Fitting a nanobody to a hemerythrin-like protein

A helix-borne methionine sits at the centre of this site on a hemerythrin-like domain-containing protein from Rhodocyclales, with an arginine on one side and a phenylalanine on the other. The binder is a nanobody, numbered sequentially along its chain. Every structure and every change in binding here is computed, not measured.

Target sequence: MQWQPSYALGIDEIDQQHQKLLTHAAEIIGAIQQEQSWSDIYYLIEALRKFASFHFQFEEALMRMFGYPEHDGHARSHESFFTRLAALDRQAIHKLEINVVQMLTDWVMNHILCSDRDYGEYLKRIPGISLRTGRA

Starting nanobody: QVQLQESGGGLVQAGGSLRLSCAASGRTFSIFAMAWFRQTPGKEREFVAAILLDDGFTLYADSVKGRLTISRGNAKNTVSLQMNVLKPDDTAVYYCAAKEEGRPGLYDYWGQGTQVTVSS

Here is the predicted structure of the unmutated complex.
Amino acid sequence: MQWQPSYALGIDEIDQQHQKLLTHAAEIIGAIQQEQSWSDIYYLIEALRKFASFHFQFEEALMRMFGYPEHDGHARSHESFFTRLAALDRQAIHKLEINVVQMLTDWVMNHILCSDRDYGEYLKRIPGISLRTGRA
Amino acid sequence: QVQLQESGGGLVQAGGSLRLSCAASGRTFSIFAMAWFRQTPGKEREFVAAILLDDGFTLYADSVKGRLTISRGNAKNTVSLQMNVLKPDDTAVYYCAAKEEGRPGLYDYWGQGTQVTVSS
């Protein structure tokens, strides 16, 4: 799970945060696959939780700032992530066959590639907001 | 219903600094964000910076990141734009804008603009 240029929305601050989000998820997946200690894996999960909280607050502030129509639906998706993280426990992570790795991969990639695409396209209509794609 | 007044524009040499201010007056209780846009002749108005008035969250265009700082002013419903390390490309009319709560889309109210000219 590595960053690709095609993942970019064209808003530098968001793209940098998405790269960090992907890095956090990859570190957890790697730690599970390398059979690192529970305390190491738990520390990495808490780091992801803290960064995701910051990232979602930033996105929700942007949505308010520019009047994105689907703000409430997007905020509910962000809260769902924390509910799923809170349901993870030592036993669930210990059983790699239970798809913990798949859940993190699917959620992060869906967030970057799908859920944020719609609001990214909305923001790109604002002149000067994106420097990575041409103007529409 | 809401009027915006910019001030602080002028002529400055490249590498210099300037501070723009904007005050909102009128029925301002529903204004929750203020922003700066700029426009050069023959081009469309482009986003520069914005701030949420309730918590101070800020966003900047990539082209001005690190050189320009938007902040809330001392007076209620006032924002400023500190502009440092100015370049000739920053020459433009700078417009203040305000966003009313509950409306989708772009900013609802606009000032008359203030000219910033950066000479070599």

At the start, the binder's CDR2 surrounds that methionine, target M65, while CDR3 meets target F66 and G67 and the framework rests against the target loop around P127. Each round mutates the current lead, the best design so far.

Problem: Choose one label for F32N in CDR1: beneficial, detrimental, or neutral.

Solution: Beneficial, by a large predicted margin, so it becomes the current lead. Binder F32 lies against target R64, whereas asparagine only grazes it. Binder D55 gains a salt bridge to R64, and binder D62 meets target R132. Removing the bulky ring may free the arginine to pair with D55.

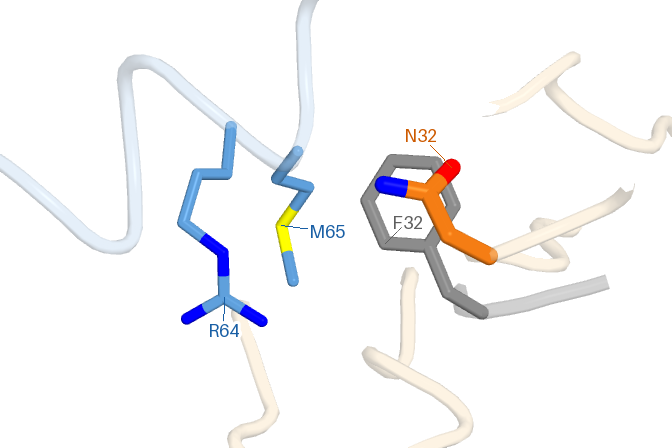
F32N beside target R64 and M65, with the old side chain gray, the new one orange and target residues blue. Only one of the repeated predictions is pictured each time, with dashes for its possible hydrogen bonds; the text counts only contacts that most of the models share.

Problem: I'm curious whether A50T in CDR2 leaves the target bound more firmly than the current lead does.

Solution: No, far less firmly in the prediction, and it is dropped. Binder A50 sits against target M65, and the threonine variant cannot be placed reliably. There is probably too little room for a branched side chain.

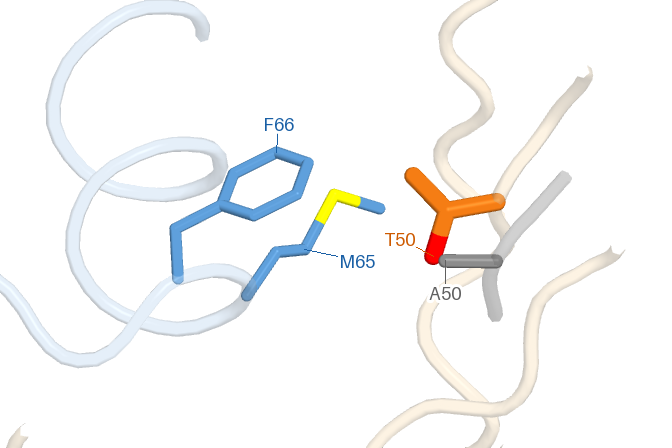
A50T with target M65 and F66.

Problem: Could you tell me whether L52V in CDR2 improves affinity for the target?

Solution: No, predicted affinity drops sharply, so leucine stays. Binder L52 covers target A61 and M65, but with valine no convincing complex forms. Valine is also hydrophobic, which suggests that leucine's reach and shape matter.

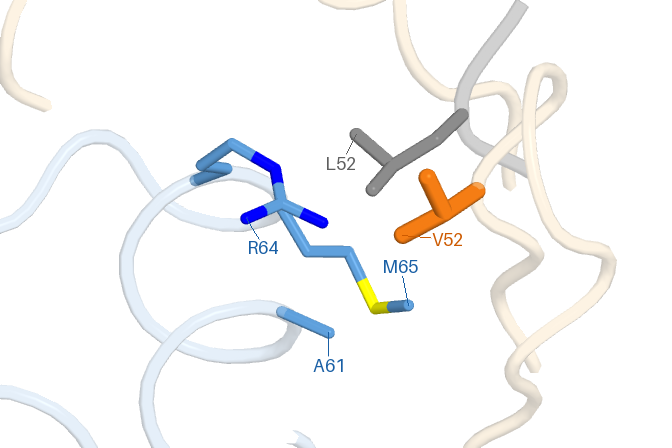
L52V near target A61, R64 and M65.

Problem: What verdict would you give K99N in CDR3?

Solution: Unfavourable; predicted binding goes down, and the lead stands. Binder K99 only brushes target M65, F66 and G67. Asparagine hydrogen-bonds to the M65 backbone and binder N32 to the target R64 backbone, while binder D62 loses target R132. The new bonds may not make up for losing a long, positive side chain.

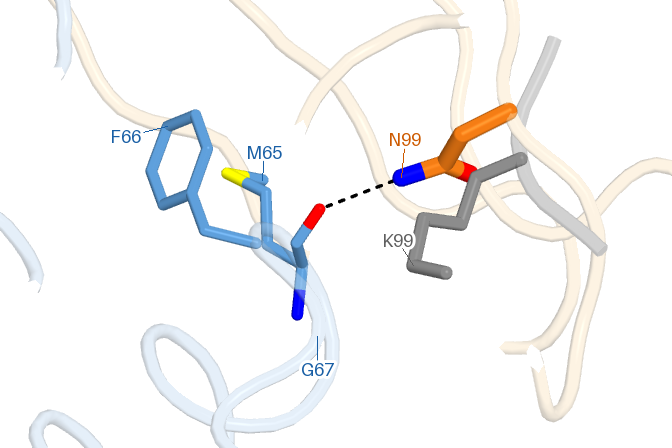
K99N alongside target M65, F66 and G67.

Problem: I need a binder at least as good as the current lead. Does I51W/L52P/T58V, all in CDR2, clear that bar?

Solution: No, it is predicted to fall short and is set aside. Binder position 51 still just skims target M65, and 58 has no lasting contact either way. Proline at 52 keeps M65 but loses target A61. Binder L59 gains target F58, yet binder A50 and F57 leave M65 and the D55 salt bridge breaks. The loop seems to shift, though no single mutation can be blamed.

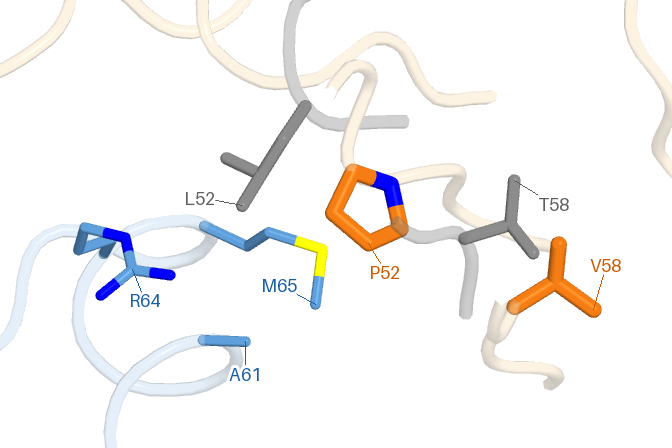
L52P and T58V with target A61, R64 and M65.

Problem: If F57Y in CDR2 were adopted, would it be worth keeping?

Solution: No, modelled binding declines steeply. Binder F57 nestles among target F58, A61, L62 and M65, while the tyrosine variant finds no dependable placement. Burying a hydroxyl in this nonpolar patch is a likely cost.

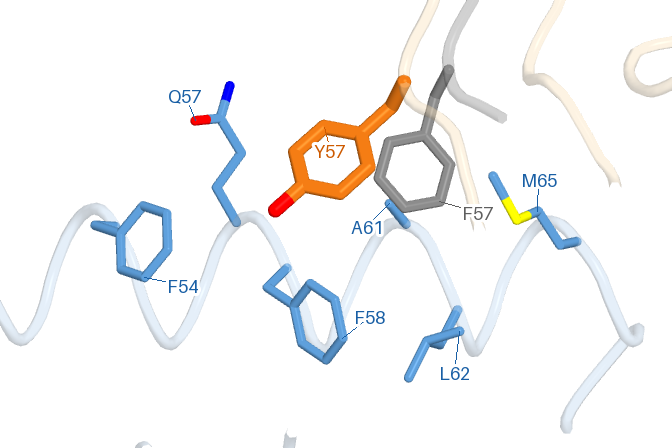
F57Y among target residues including F58, A61, L62 and M65.

Problem: Is L52Y/P104R/L106G, spanning CDR2 and CDR3, beneficial, detrimental, or neutral?

Solution: Strongly detrimental in the prediction, and it is discarded. In the lead, binder L52 touches target A61 and M65, binder P104 target P69, and binder L106 target I126. The variant has no trustworthy bound structure. Added bulk, added charge or the missing side chain could each spoil these nonpolar contacts.

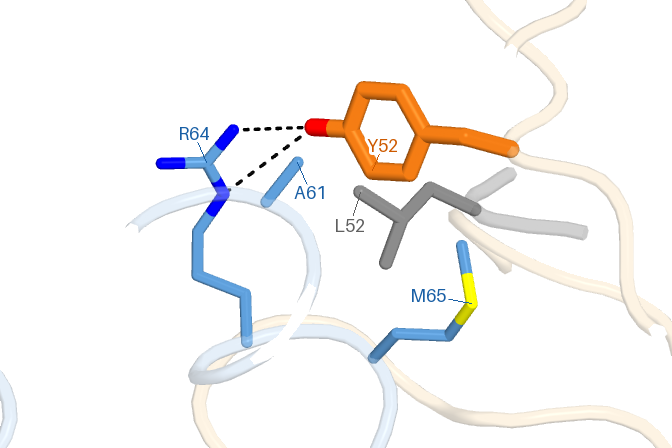
L52Y beside target A61, R64 and M65.

Problem: I would appreciate your insight on A50P: does it hold the target more firmly than the current lead?

Solution: No, the computed hold is far weaker, so alanine remains. Its contact with target M65 gives way to an uncertain complex. Proline removes a backbone hydrogen-bond donor and, like threonine, may crowd the methionine.

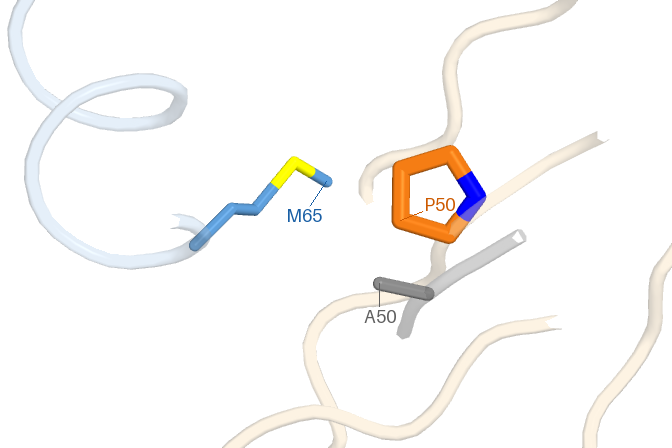
A50P next to target M65.

Problem: I'd be obliged if you could tell me whether R103Y in CDR3 improves affinity.

Solution: No, predicted affinity is steady, and the lead is unchanged. Either side chain barely reaches target G67, although binder K99 now settles against target F66. Position 103 appears peripheral.

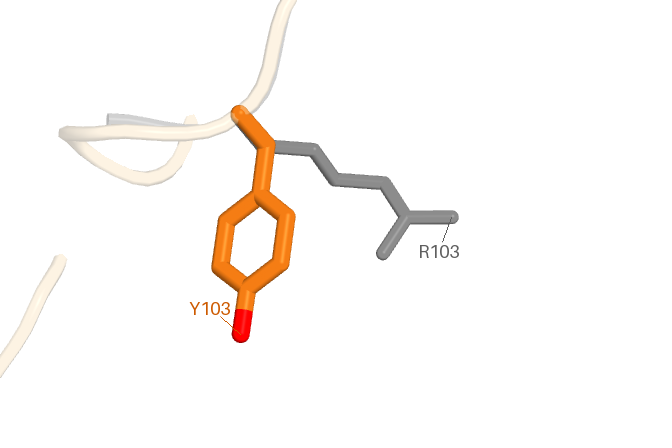
R103Y, with no target residue close enough to draw.

Problem: What is your verdict on I51T/D54Q/L59F in CDR2?

Solution: Favourable; predicted binding goes up, and this becomes the current lead. Binder F59 keeps leucine's contacts with target L62, M65, F66 and I129 and extends to I11, E13 and F58. Binder position 51 remains marginal to M65, Q54 gives up a salt bridge with target R64, and binder D62 loses target R132. The ring's wider coverage is a plausible explanation, but the mutations arrive together, so the credit is unassigned.

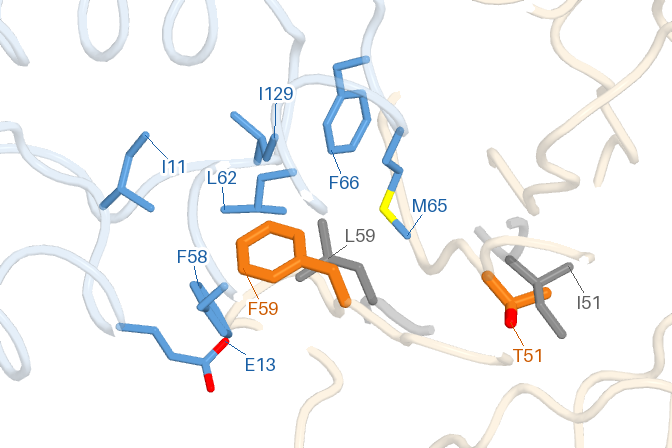
L59F and I51T with target I11, E13, F58, L62, M65, F66 and I129.

Problem: I need to at least equal the current lead. Does K99R manage that?

Solution: Yes, it roughly matches it in the prediction, but is not carried forward. Binder K99 leans on target F66, whereas arginine hydrogen-bonds to the target R64 backbone, as binder N32 now does too. Binder F47 gains target I126, and binder L106 gains F66. These additions bring no clear benefit, and the retained positive charge may be why the swap is tolerated.

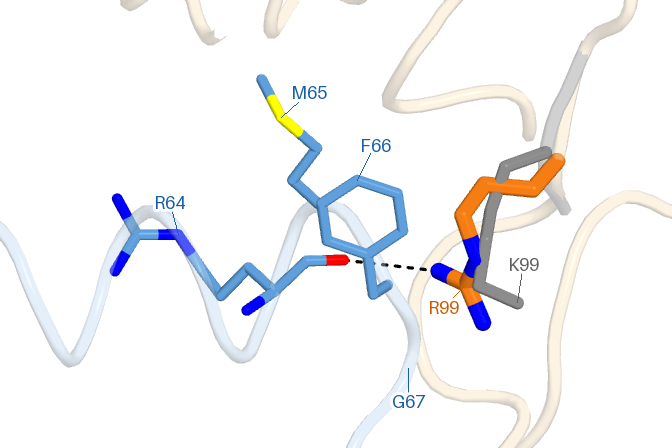
K99R near target R64, M65, F66 and G67.

Problem: Would T51I/E100D/Y107F, across CDR2 and CDR3, be worth keeping?

Solution: No, predicted binding declines greatly, with no credible docked arrangement. In the lead, binder T51 hardly meets target M65 and binder E100 has no stable partner. Binder Y107 rests on target F66 and hydrogen-bonds to the M65 backbone. Losing its hydroxyl is the natural suspect, though that mutation is not tested alone.

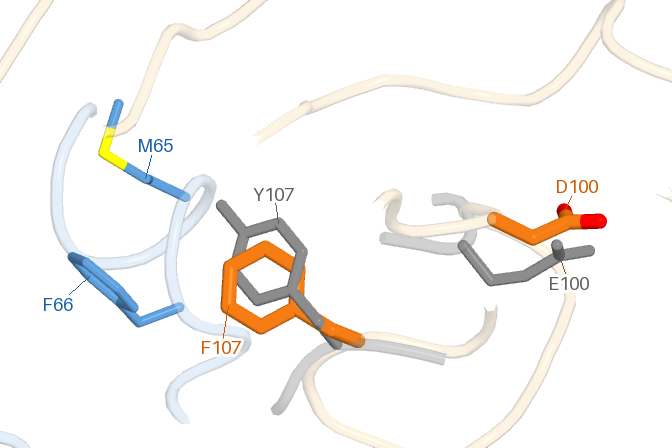
Y107F and E100D by target M65 and F66, with the variant laid onto the earlier design's pose.

Problem: Which label fits Q54D: beneficial, detrimental, or neutral?

Solution: Neutral, as computed, so Q54 stays. Glutamine has no persistent target contact, and aspartate restores the salt bridge with target R64. Binder D55 already pairs with that arginine, perhaps making another acid redundant. This points to I51T, L59F or both as the source of the earlier gain.

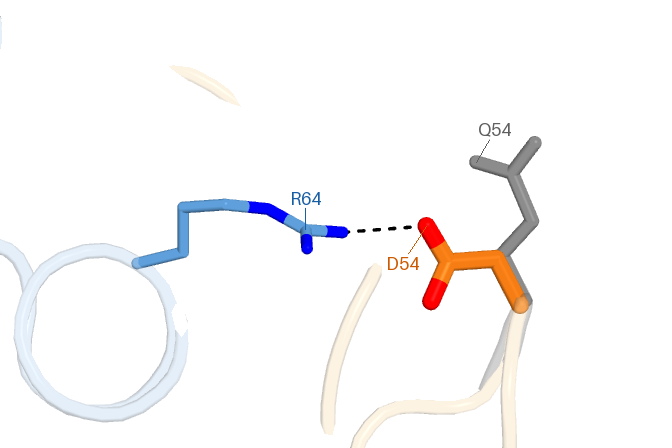
Q54D beside target R64.

Problem: I'm curious about L52V/F59I/G105Q, in CDR2 and CDR3: is the target bound more firmly?

Solution: No, far less firmly by prediction, and the lead holds. The variant has no well-defined binding mode. Valine at 52 already fares badly alone, and isoleucine replaces the ring that reaches target I11, F58 and F66. Binder G105 hydrogen-bonds through its backbone to target G67 and Y122, a geometry glutamine might disturb. Any of these could contribute.

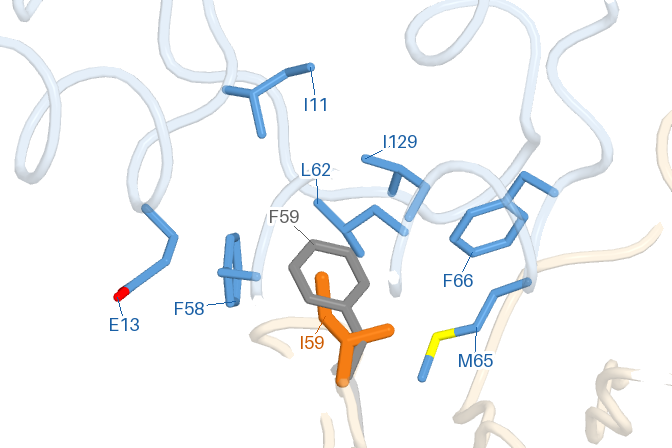
F59I among target I11, E13, F58, L62, M65, F66 and I129.

Problem: Could you tell me whether K99L improves affinity?

Solution: No, predicted affinity drops a long way, and lysine stays. Binder K99 contacts target F66, while leucine lies against target R64. That exchange hardly explains so large a loss, but the asparagine, arginine and leucine results together suggest a preference for a long, positive side chain.

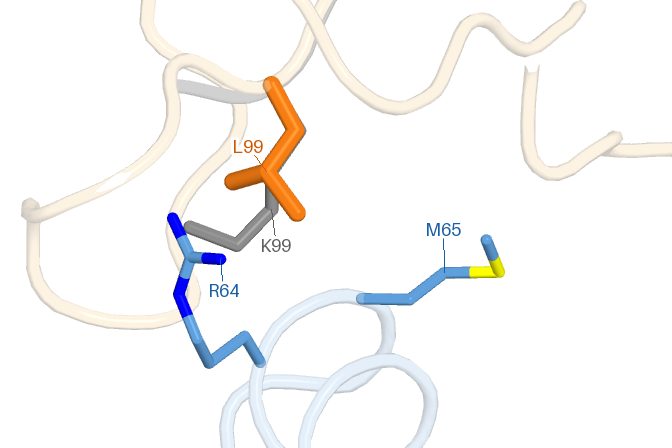
K99L with target R64 and M65, the old binder laid onto the new pose.

The best design overall carries F32N/I51T/D54Q/L59F. It is predicted to bind far better than the start, with moderate confidence in the modelled interface.

Final nanobody: QVQLQESGGGLVQAGGSLRLSCAASGRTFSINAMAWFRQTPGKEREFVAATLLQDGFTFYADSVKGRLTISRGNAKNTVSLQMNVLKPDDTAVYYCAAKEEGRPGLYDYWGQGTQVTVSS

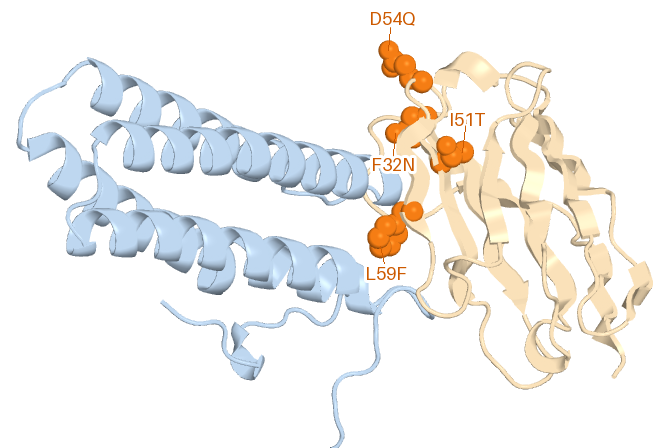
The whole final complex, with the target pale blue, the binder pale orange and side chains that differ from the start as orange spheres.

The predictions favour a closely fitted hydrophobic surface around target M65 and its neighbours F58, A61, L62 and F66. On the binder, that means a small alanine at 50, leucine at 52, phenylalanine at 57 and probably phenylalanine at 59. Near target R64, asparagine is preferred to phenylalanine at binder position 32, and an acid at 54 is optional with D55 present.

They also favour lysine or arginine at binder position 99. Binder G105, L106 and Y107 look worth preserving for their hydrogen bonds and nonpolar contacts, though they change only in combinations, and framework F47 meets target F66, P127 and I129 but goes untested. The changes to avoid are threonine or proline at 50, a shorter side chain at 52, a hydroxyl at 57 and an uncharged residue at 99.